# Mutations at the Interface Between a Nanobody and a PilZ Domain-Containing Protein

The target is a PilZ domain-containing protein from Solirubrobacterales, possibly one domain of it:

Target sequence: MSVMAQSRAPKADVALSCILRRSVGSPIPAQTLEVGPRGMQVRSQRPLSLDETVGFELPDLGIRVCGRARVLRVDRSTVYALRFEGLPDPMIRRLHALATSRR

Starting nanobody, numbered, like the target, sequentially along the chain: QVQLVESGGGLVQAGGSLRLSCAASGSTSIFSSMGWYRQAPGKQREVVATSTKGGYPNYADSVKGRFTISRDNDKNTVDLQMNNLKPEDTADYYCRALLEPEPGDFVEYWGQGTQVTVSS

Predicted complex (target, then binder):
Amino acid sequence: MSVMAQSRAPKADVALSCILRRSVGSPIPAQTLEVGPRGMQVRSQRPLSLDETVGFELPDLGIRVCGRARVLRVDRSTVYALRFEGLPDPMIRRLHALATSRR
Amino acid sequence: QVQLVESGGGLVQAGGSLRLSCAASGSTSIFSSMGWYRQAPGKQREVVATSTKGGYPNYADSVKGRFTISRDNDKNTVDLQMNNLKPEDTADYYCRALLEPEPGDFVEYWGQGTQVTVSS
Repeated sequence: MSVMAQSRAPKADVALSCILRRSVGSPIPAQTLEVGPRGMQVRSQRPLSLDETVGFELPDLGIRVCGRARVLRVDRSTVYALRFEGLPDPMIRRLHALATSRR
Repeated sequence: QVQLVESGGGLVQAGGSLRLSCAASGSTSIFSSMGWYRQAPGKQREVVATSTKGGYPNYADSVKGRFTISRDNDKNTVDLQMNNLKPEDTADYYCRALLEPEPGDFVEYWGQGTQVTVSS
């Protein structure tokens, strides 16, 4: 059906450096596996818990994309799906541009 | 409209077993994750077990080795086999299903819950 190909938010299969932060403790190094305008899949160097909200930073996008994200899925032992929480529009647009420039 | 219906809860003696089942209706997509959460009186809701559409399980430490999650993508069901039940497993058990219609754009669905009571 041609209609189902419309208006999907794109994603990028791209390995970007990502830093995750809790209220206490050292920053957690991570690397993206997929990035879209509303969330990402990451490989984290430390375990994350479902429903946990963490700070995140993606420093390598020309602008700093940072904010809060919630862990919604454990995909495998070190891989998690995160939903961004309330990112400002310029950051969303940067992530959208990244996703449309890569497949 | 997606609906999740839990079944299989009840009263059981410690050491016993129960099997919870959750059936989803109203979705044509395979959920990216399905699983079980629980909430005991006066406590926050906590994850018990989840399974990705590929079958990767995730368990709370308190249930590892005692509970087994399984799902059937064709029937849109997720089951939780609970063995060696303990009084601390007493809680309302909720099915949760997760869709990701767009990358990072998660939609969560929750059932109404089924009570499990484990007597000593």

Every structure described here is a computed model, and the labels of better and worse come from predicted interface scores, not from measured affinities.

## CDR1 and the CDR3 loop

Trial 1 makes the mutation Ser33→Gln in CDR1. In the starting design, which serves as the template, the binder's Ser33 packs against the target's Arg73. The variant ranks lower, and the template stays as it is. Gln33 still packs on Arg73 and adds a side-chain hydrogen bond to the backbone of the target's Leu72. Elsewhere, however, the binder's Glu102 loses its packing on the target's Arg8 and its hydrogen bond to the backbone of Ala9. The longer side chain perhaps gains less at its own position than the interface gives up at Glu102.

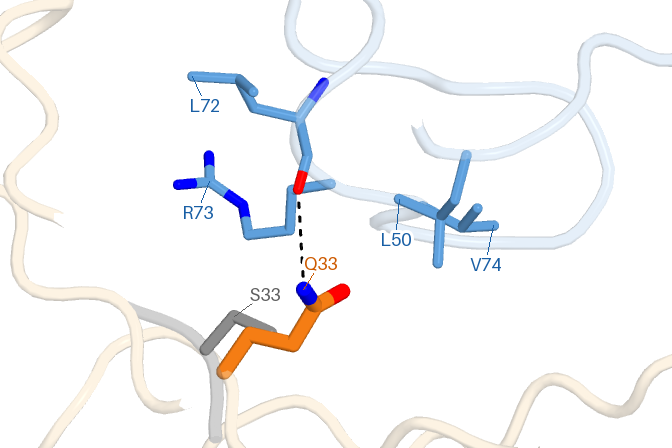
Close-up of Ser33→Gln, with the old side chain in gray, the new one in orange and the target's Leu50, Leu72, Arg73 and Val74 in blue. The close-ups each come from a single predicted structure, whose polar contacts are dashed; the text goes by what most predictions agree on, which may be fewer bonds.

Trial 2 combines Pro103→Trp + Asp105→Trp + Phe106→Glu, all in CDR3. In the template, Pro103 packs on the target's Ala9 and Lys11, Asp105 on Arg38, and Phe106 on Leu72, Ala81 and Arg83. The combination is predicted to be severely damaging and is not carried forward. The model cannot place this variant with confidence, so no new contacts can be read. A likely contributor is the charged Glu106, which replaces an aromatic ring beside the nonpolar Leu72 and Ala81, but the three mutations cannot be separated.

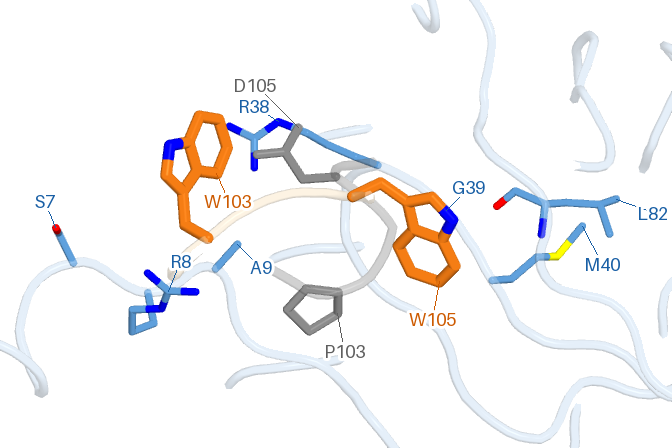
Close-up of Pro103→Trp and Asp105→Trp, the variant laid onto the earlier design's pose, with the target's Ser7, Arg8, Ala9, Arg38, Gly39, Met40 and Leu82.

Trial 3 tests Leu98→Val + Glu102→Leu. Leu98 packs on the target's Leu72 and Arg73; Glu102 packs on Arg8 and Ala9, and its side chain hydrogen-bonds to the backbone of Ala9. The pair ranks far lower, so the template is kept. Again the prediction offers no reliable placement. Leucine at 102 can supply neither the negative charge near Arg8 nor the hydrogen bond, which may be part of the cost; the share due to the smaller Val98 is unknown.

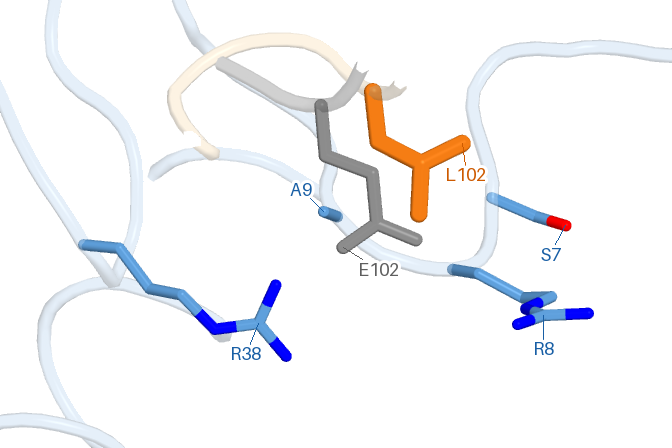
Close-up of Glu102→Leu, with the target's Ser7, Arg8, Ala9 and Arg38.

## CDR2 beside Val74 to Ser77

Trial 4 brings together Tyr56→Ser + Pro57→Thr + Glu100→Gln. Tyr56, in CDR2, packs on the target's Asp75 and Arg76 and hydrogen-bonds to the backbone of Ser77. Pro57 has no steady contact with the target, and Glu100, in CDR3, forms a salt bridge with Arg73. This variant ranks higher and becomes the template. Ser56 only grazes Val74 and Asp75, Thr57 remains without steady contact, and Gln100 keeps a hydrogen bond to Arg73. Around them, the binder's Thr52 now packs on Arg73, Asn58 shifts from Val74 to the target's Leu50, and Gly104 forms a backbone-to-backbone hydrogen bond with Gly39. Glu102 loses Arg8 and its hydrogen bond to Ala9. These mixed changes do not explain the improvement, and no single mutation can claim it.

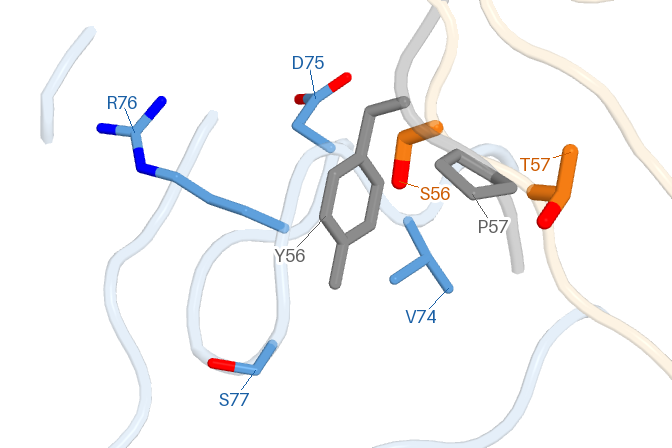
Close-up of Tyr56→Ser and Pro57→Thr, with the target's Val74, Asp75, Arg76 and Ser77.

Trial 5 applies Ser56→Leu + Phe106→Pro + Glu108→Gln to the new template. There, Ser56 makes only slight contact with Val74 and Asp75, Phe106 packs on the target's Gly39, Leu72, Ala81 and Arg83, and Glu108 forms salt bridges with Arg70 and Arg83. The combination is predicted to be damaging and is dropped. The binder settles in a different pose: Leu56 brushes Arg70, Pro106 packs on Arg22 and Glu52, and Gln108 on Ser49. Losing both the aromatic ring at 106 and the negative charge at 108 plausibly weakens the predicted hold on the original site, though the contributions remain tangled.

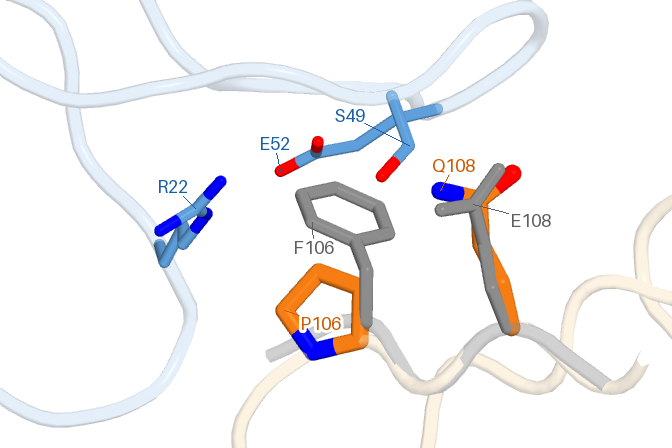
Close-up of Phe106→Pro and Glu108→Gln, the old binder laid onto the new pose, with the target's Arg22, Ser49 and Glu52.

Trial 6 makes one mutation, Ser56→Tyr, where the template's serine barely reaches Val74 and Asp75. The variant ranks higher, and Tyr56 enters the template. It packs on the target's Val74, Asp75 and Arg76, and its side chain hydrogen-bonds to the backbone of Ser77. A large aromatic side chain that can also hydrogen-bond probably suits this mixed surface better than a short serine. Because the mutation stands alone, it also suggests that removing Tyr56 was not the helpful part of trial 4.

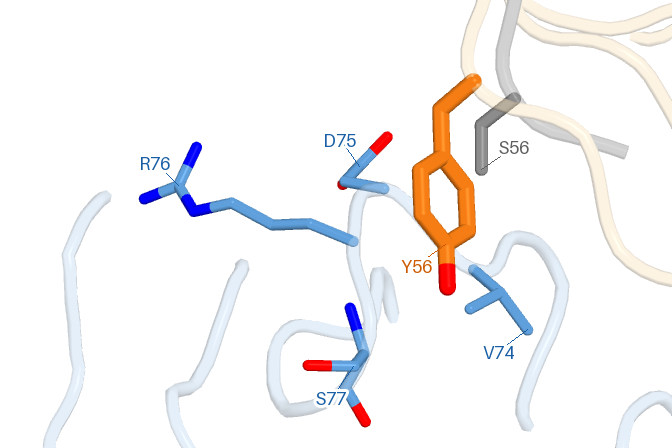
Close-up of Ser56→Tyr, with the target's Val74, Asp75, Arg76 and Ser77.

## Position 98 and its neighbors

Trial 7 changes only Leu98→Ile. The template's Leu98, in CDR3, packs on the target's Leu72 and Arg73. Despite the similarity of the two residues, the variant ranks far lower and is set aside. Ile98 keeps Leu72 but loses Arg73, while Gln100 gains a hydrogen bond to the target's Glu34 and Phe106 gains packing on Met40. The contacts do not account for so large a drop; the different branching of isoleucine may fit poorly here.

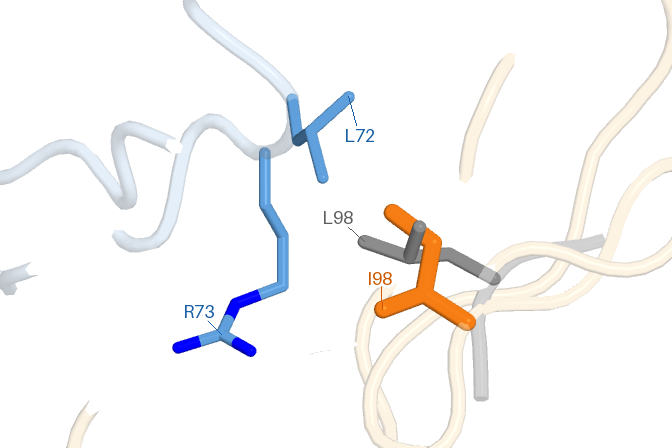
Close-up of Leu98→Ile, with the target's Leu72 and Arg73.

Trial 8 joins Leu98→Pro + Phe106→Ile. Leu98 contacts Leu72 and Arg73 as before, and Phe106 packs on the target's Gly39, Leu72, Ala81, Leu82 and Arg83. The pair is predicted to be strongly damaging, and the template does not change. No trustworthy pose emerges. Proline is rigid and isoleucine lacks an aromatic ring, so either substitution could contribute, but the trial cannot divide the loss between them.

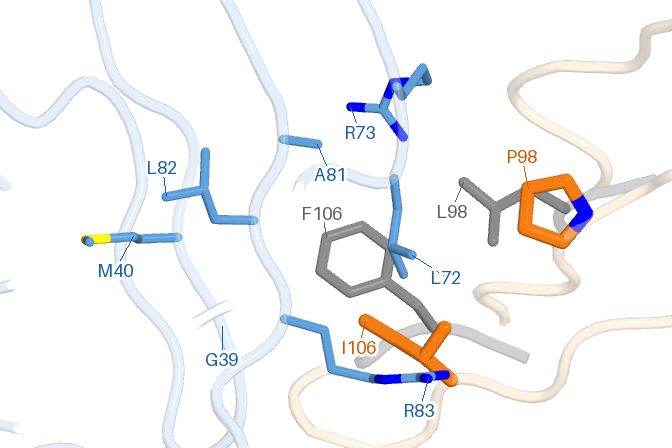
Close-up of Phe106→Ile and Leu98→Pro, the variant laid onto the earlier design's pose, with the target's Gly39, Met40, Leu72, Arg73, Ala81, Leu82 and Arg83.

Trial 9 tests Ser32→Phe + Ser33→Thr + Leu98→His. In the template, Ser32 hydrogen-bonds to and packs on the target's Arg73, Ser33 also packs on Arg73, and Leu98 covers Leu72 and Arg73. The result ranks far lower, leaving the template in place. The new contacts are too uncertain to describe. Histidine is more polar than leucine and may suit Leu72 less well, while Phe32 gives up serine's hydrogen-bonding ability; the separate effects stay unresolved.

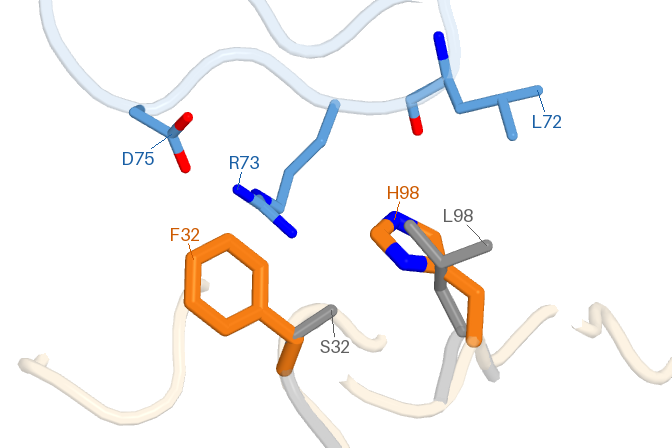
Close-up of Ser32→Phe and Leu98→His, the variant laid onto the earlier design's pose, with the target's Leu72, Arg73 and Asp75.

Trial 10 pairs Ser32→Asn + Tyr56→Gly. Ser32 contacts Arg73 through a hydrogen bond and packing; Tyr56 packs on Val74, Asp75 and Arg76 and hydrogen-bonds to the backbone of Ser77. A large fall in rank follows, and neither mutation is retained. The model does not settle on a dependable arrangement. Glycine has no side chain with which to replace tyrosine's contacts, a probable part of the loss, although Asn32 may also matter.

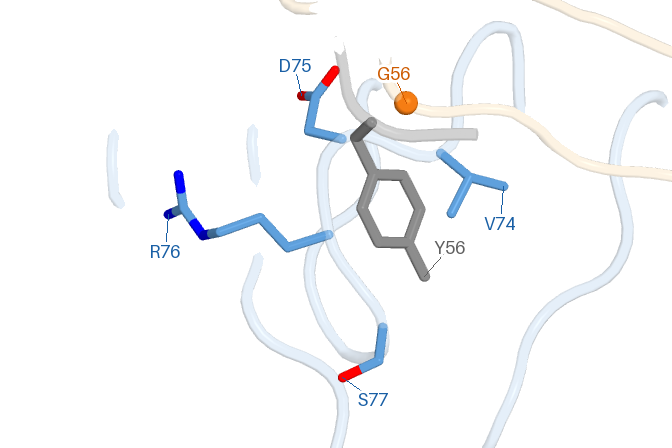
Close-up of Tyr56→Gly, with the target's Val74, Asp75, Arg76 and Ser77.

Trial 11 returns to position 98 with Leu98→Tyr alone, replacing the side chain that packs on Leu72 and Arg73. This mutation is predicted to be highly damaging and is rejected. The variant's pose is again unreliable, so its contacts are unknown. With no other mutation present, the loss traces to this substitution; tyrosine's greater bulk and polar hydroxyl are plausible reasons.

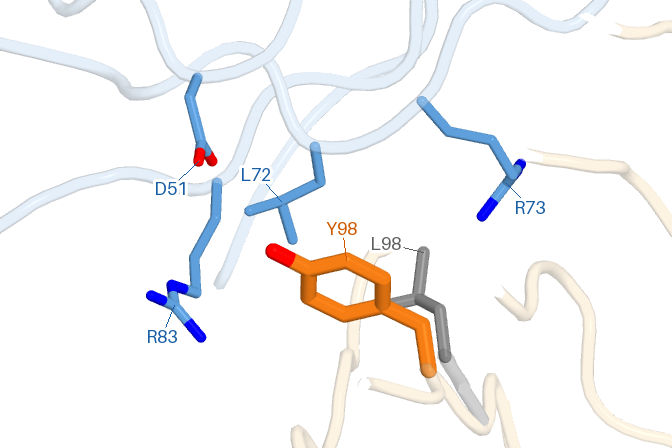
Close-up of Leu98→Tyr, with the target's Asp51, Leu72, Arg73 and Arg83.

## The CDR2 turn and CDR3 position 104

Trial 12 introduces Gly54→Lys in CDR2, at a residue with no steady target contact. The mutation is predicted to be tolerated: the rank is essentially unchanged, and the template keeps Gly54. Lys54 makes no steady contact either, which is consistent with a position outside the working interface.

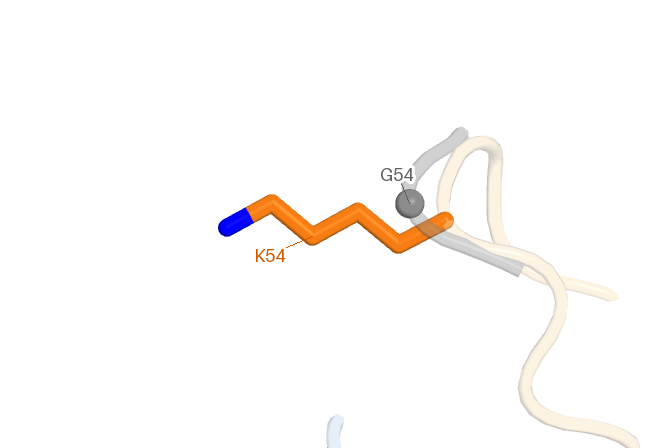
Close-up of Gly54→Lys, with no target residue close enough to be drawn.

Trial 13 combines Ser32→Glu + Thr52→Arg + Gly104→Tyr. The template's Ser32 hydrogen-bonds to and packs on Arg73, Thr52 packs on the same target residue, and Gly104 shares a backbone-to-backbone hydrogen bond with Gly39. The variant ranks lower and is not adopted. Yet it gains contacts: Glu32 forms a salt bridge with Arg73, Arg52 packs on Arg73 and Asp75 and forms a salt bridge with Asp75, and Tyr104 hydrogen-bonds to Glu34 while packing on Glu34, Arg38, Gly39, Met40, Gln41 and Ala81. Pro103 also packs on Ala9 and Lys11, and Asp105 on Arg38. Against this, Ser33 loses Arg73 and the binder's Arg45 loses a salt bridge with Asp51. Placing Arg52 near the like-charged Arg73 may carry a cost, but the trial does not isolate it.

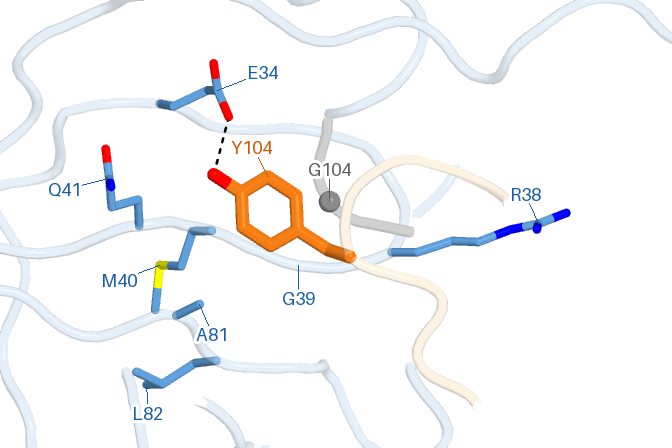
Close-up of Gly104→Tyr, with the target's Glu34, Arg38, Gly39, Met40, Gln41, Ala81 and Leu82.

Trial 14 makes Gln100→Glu + Gly104→Phe. Gln100 hydrogen-bonds to Arg73, and Gly104 has only its backbone hydrogen bond with Gly39. The pair is predicted to be advantageous and becomes the template. Glu100 forms a salt bridge with Arg73, and Phe104 packs on Glu34, Gly39, Met40, Gln41 and Ala81. The binder's Arg96 gains a salt bridge with Asp51, and Pro103 packs on Ala9 and Lys11; meanwhile Ser32 and Leu98 lose packing on Arg73, and Phe106 loses Arg83. Opposite charge at 100 and a large nonpolar surface at 104 are both reasonable contributors, not yet distinguished.

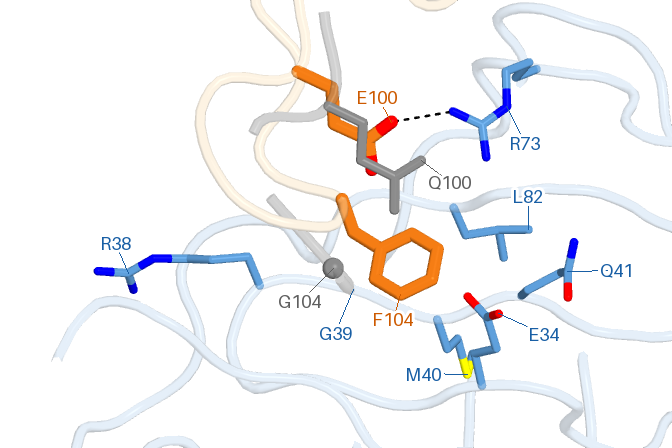
Close-up of Gly104→Phe and Gln100→Glu, with the target's Glu34, Arg38, Gly39, Met40, Gln41, Arg73 and Leu82.

## The aromatic pair and the surrounding CDR3

Trial 15 replaces both aromatics: Phe104→Ser + Phe106→Asn. Phe104 packs on Glu34, Gly39, Met40, Gln41 and Ala81; Phe106 packs on Leu72, Arg73 and Ala81, and its backbone hydrogen-bonds to Arg83. The double mutant ranks far lower, so both phenylalanines remain. Ser104 merely grazes Arg38, and Asn106 has no steady contact. Ser32 regains packing on Arg73, but Asn58 loses Val74 and Arg96 loses its salt bridge with Asp51. Small polar side chains probably cannot replace the lost aromatic packing, though the two positions are not tested separately here.

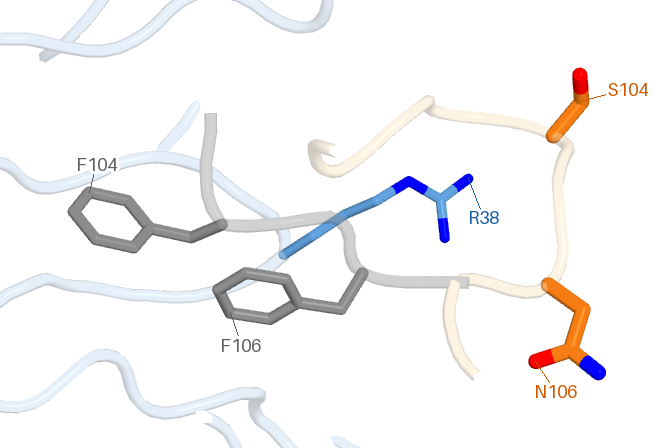
Close-up of Phe104→Ser and Phe106→Asn, the old binder laid onto the new pose, with the target's Arg38.

Trial 16 tests Tyr56→Ser + Asp105→Trp. Tyr56 packs on Val74, Asp75 and Arg76, while Asp105 packs on Arg38. Together the mutations are predicted to be severely damaging, and the template is retained. Ser56 hydrogen-bonds to the backbone of Asp75, and Trp105 still packs on Arg38. Arg96 loses its salt bridge with Asp51, Phe104 loses Ala81, and Phe106 exchanges Arg73 for Arg83. The reduced surface at 56 fits the preference seen in trial 6, but the effect of Trp105 cannot be set apart.

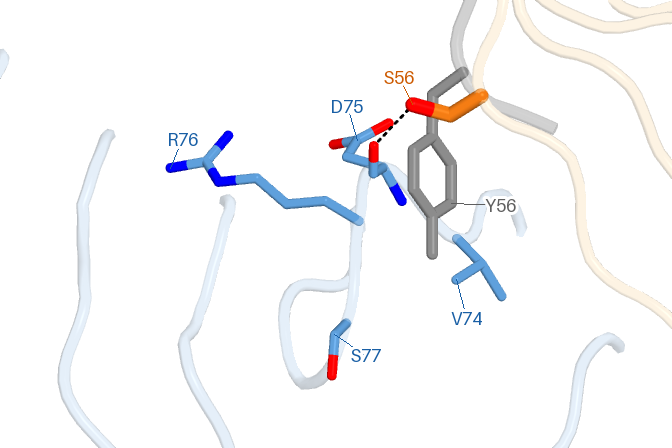
Close-up of Tyr56→Ser, with the target's Val74, Asp75, Arg76 and Ser77.

Trial 17 isolates Phe104→Gln, removing the ring that packs on Glu34, Gly39, Met40, Gln41 and Ala81. The variant ranks far lower and is discarded. Gln104 still packs on these residues except Ala81, hydrogen-bonds to Glu34 and restores the backbone hydrogen bond with Gly39. Ser32 and Leu98 regain Arg73, and Phe106 regains Arg83. Losses appear at Asn58 with Val74, Arg96 with Asp51, and Pro103 with Ala9. The polar contacts evidently do not compensate in the prediction, perhaps because glutamine offers less nonpolar surface than phenylalanine.

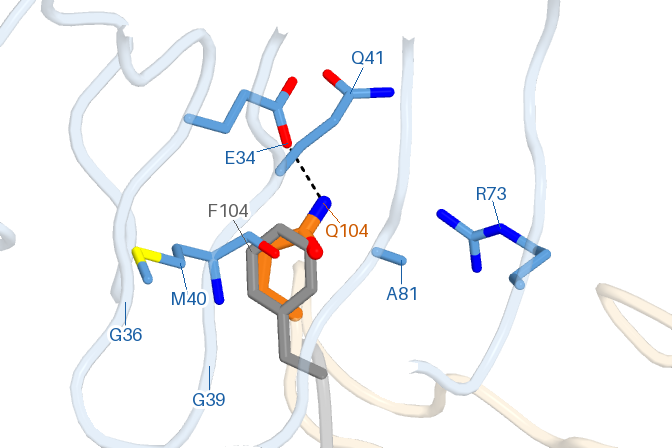
Close-up of Phe104→Gln, with the target's Glu34, Gly36, Gly39, Met40, Gln41, Arg73 and Ala81.

Trial 18 changes Arg96→Trp. Arg96 forms a salt bridge with the target's Asp51 and hydrogen-bonds to the backbone of Leu72. The outcome is neutral, and the template keeps arginine. Trp96 barely meets Leu72, while Phe106 gains Arg83 and Glu108 packs on Leu72. These gains may offset the lost polar contacts; in any case, the prediction does not depend strongly on Arg96.

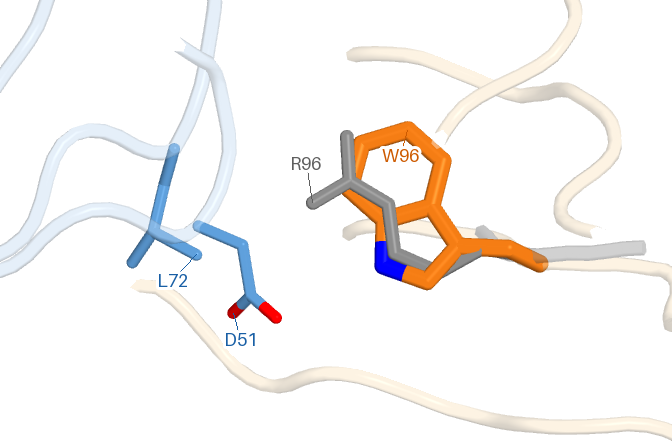
Close-up of Arg96→Trp, with the target's Asp51 and Leu72.

Trial 19 joins Thr50→Ile + Phe104→Asn. The binder's Thr50 lightly touches the target's Leu50, whereas Phe104 makes its broad packing contacts with Glu34, Gly39, Met40, Gln41 and Ala81. The pair ranks far lower and is not carried forward. The model gives no dependable pose. Exchanging the aromatic ring for a small polar side chain is a likely contributor, in keeping with trial 17, but Ile50 is untested on its own.

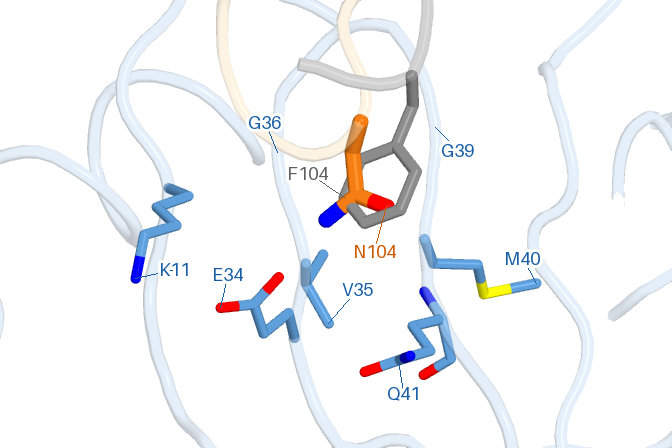
Close-up of Phe104→Asn, with the target's Lys11, Glu34, Val35, Gly36, Gly39, Met40 and Gln41.

The best design overall is therefore the one from trial 14. It ranks far higher than the starting nanobody, from which it differs by Pro57→Thr and Gly104→Phe; positions 56 and 100 have returned to their original Tyr and Glu.

Final design: QVQLVESGGGLVQAGGSLRLSCAASGSTSIFSSMGWYRQAPGKQREVVATSTKGGYTNYADSVKGRFTISRDNDKNTVDLQMNNLKPEDTADYYCRALLEPEPFDFVEYWGQGTQVTVSS

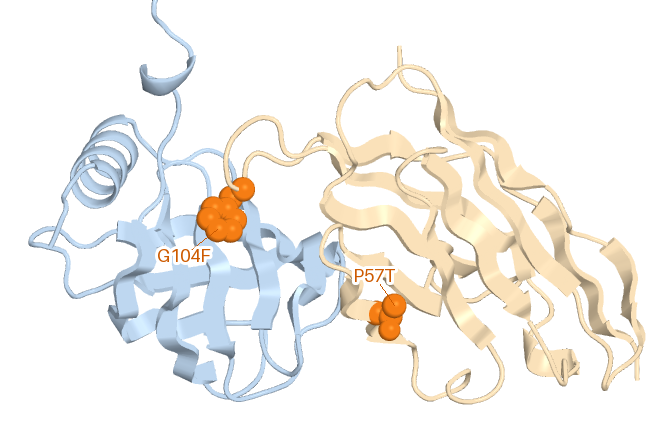
The whole final complex, with the target in pale blue, the binder in pale orange and the side chains that differ from the start as orange spheres.

## What this target wants from a binder

The predictions favor a CDR3 that covers the target's nonpolar patches while meeting its arginines with suitable polarity or charge. Position 98 calls for leucine against Leu72: isoleucine and tyrosine each fail badly when tested alone, and no combination replacing Leu98 ranks higher. Position 104 favors phenylalanine over glutamine beside Gly39, Met40 and Ala81. Tyrosine there appears only in a lower-ranked combination, so its own merit is open. Phenylalanine also looks valuable at 106, although every replacement there comes with other mutations.

In CDR2, Tyr56 is preferred to serine for its contacts with Val74, Asp75 and Arg76. Near Arg73, small polar residues at 32 and 33 and a glutamate or glutamine at 100 are compatible with good rankings; the data do not separate the last two. Glu102 and Glu108 suit their basic neighbors, Arg8 and Arg70, but the evidence for keeping them comes from combinations alone.

The predictions advise against polar replacements at 104 and against changing the shape of Leu98. More tentatively, they disfavor losing the aromatic ring at 106 or placing tryptophan at 105, which occurs only in poorly ranked combinations. Gly54 and Arg96 offer more freedom, since the single substitutions tried there leave the ranking nearly unchanged. A contact gained is not in itself a better design: several variants form new hydrogen bonds or salt bridges and still rank lower.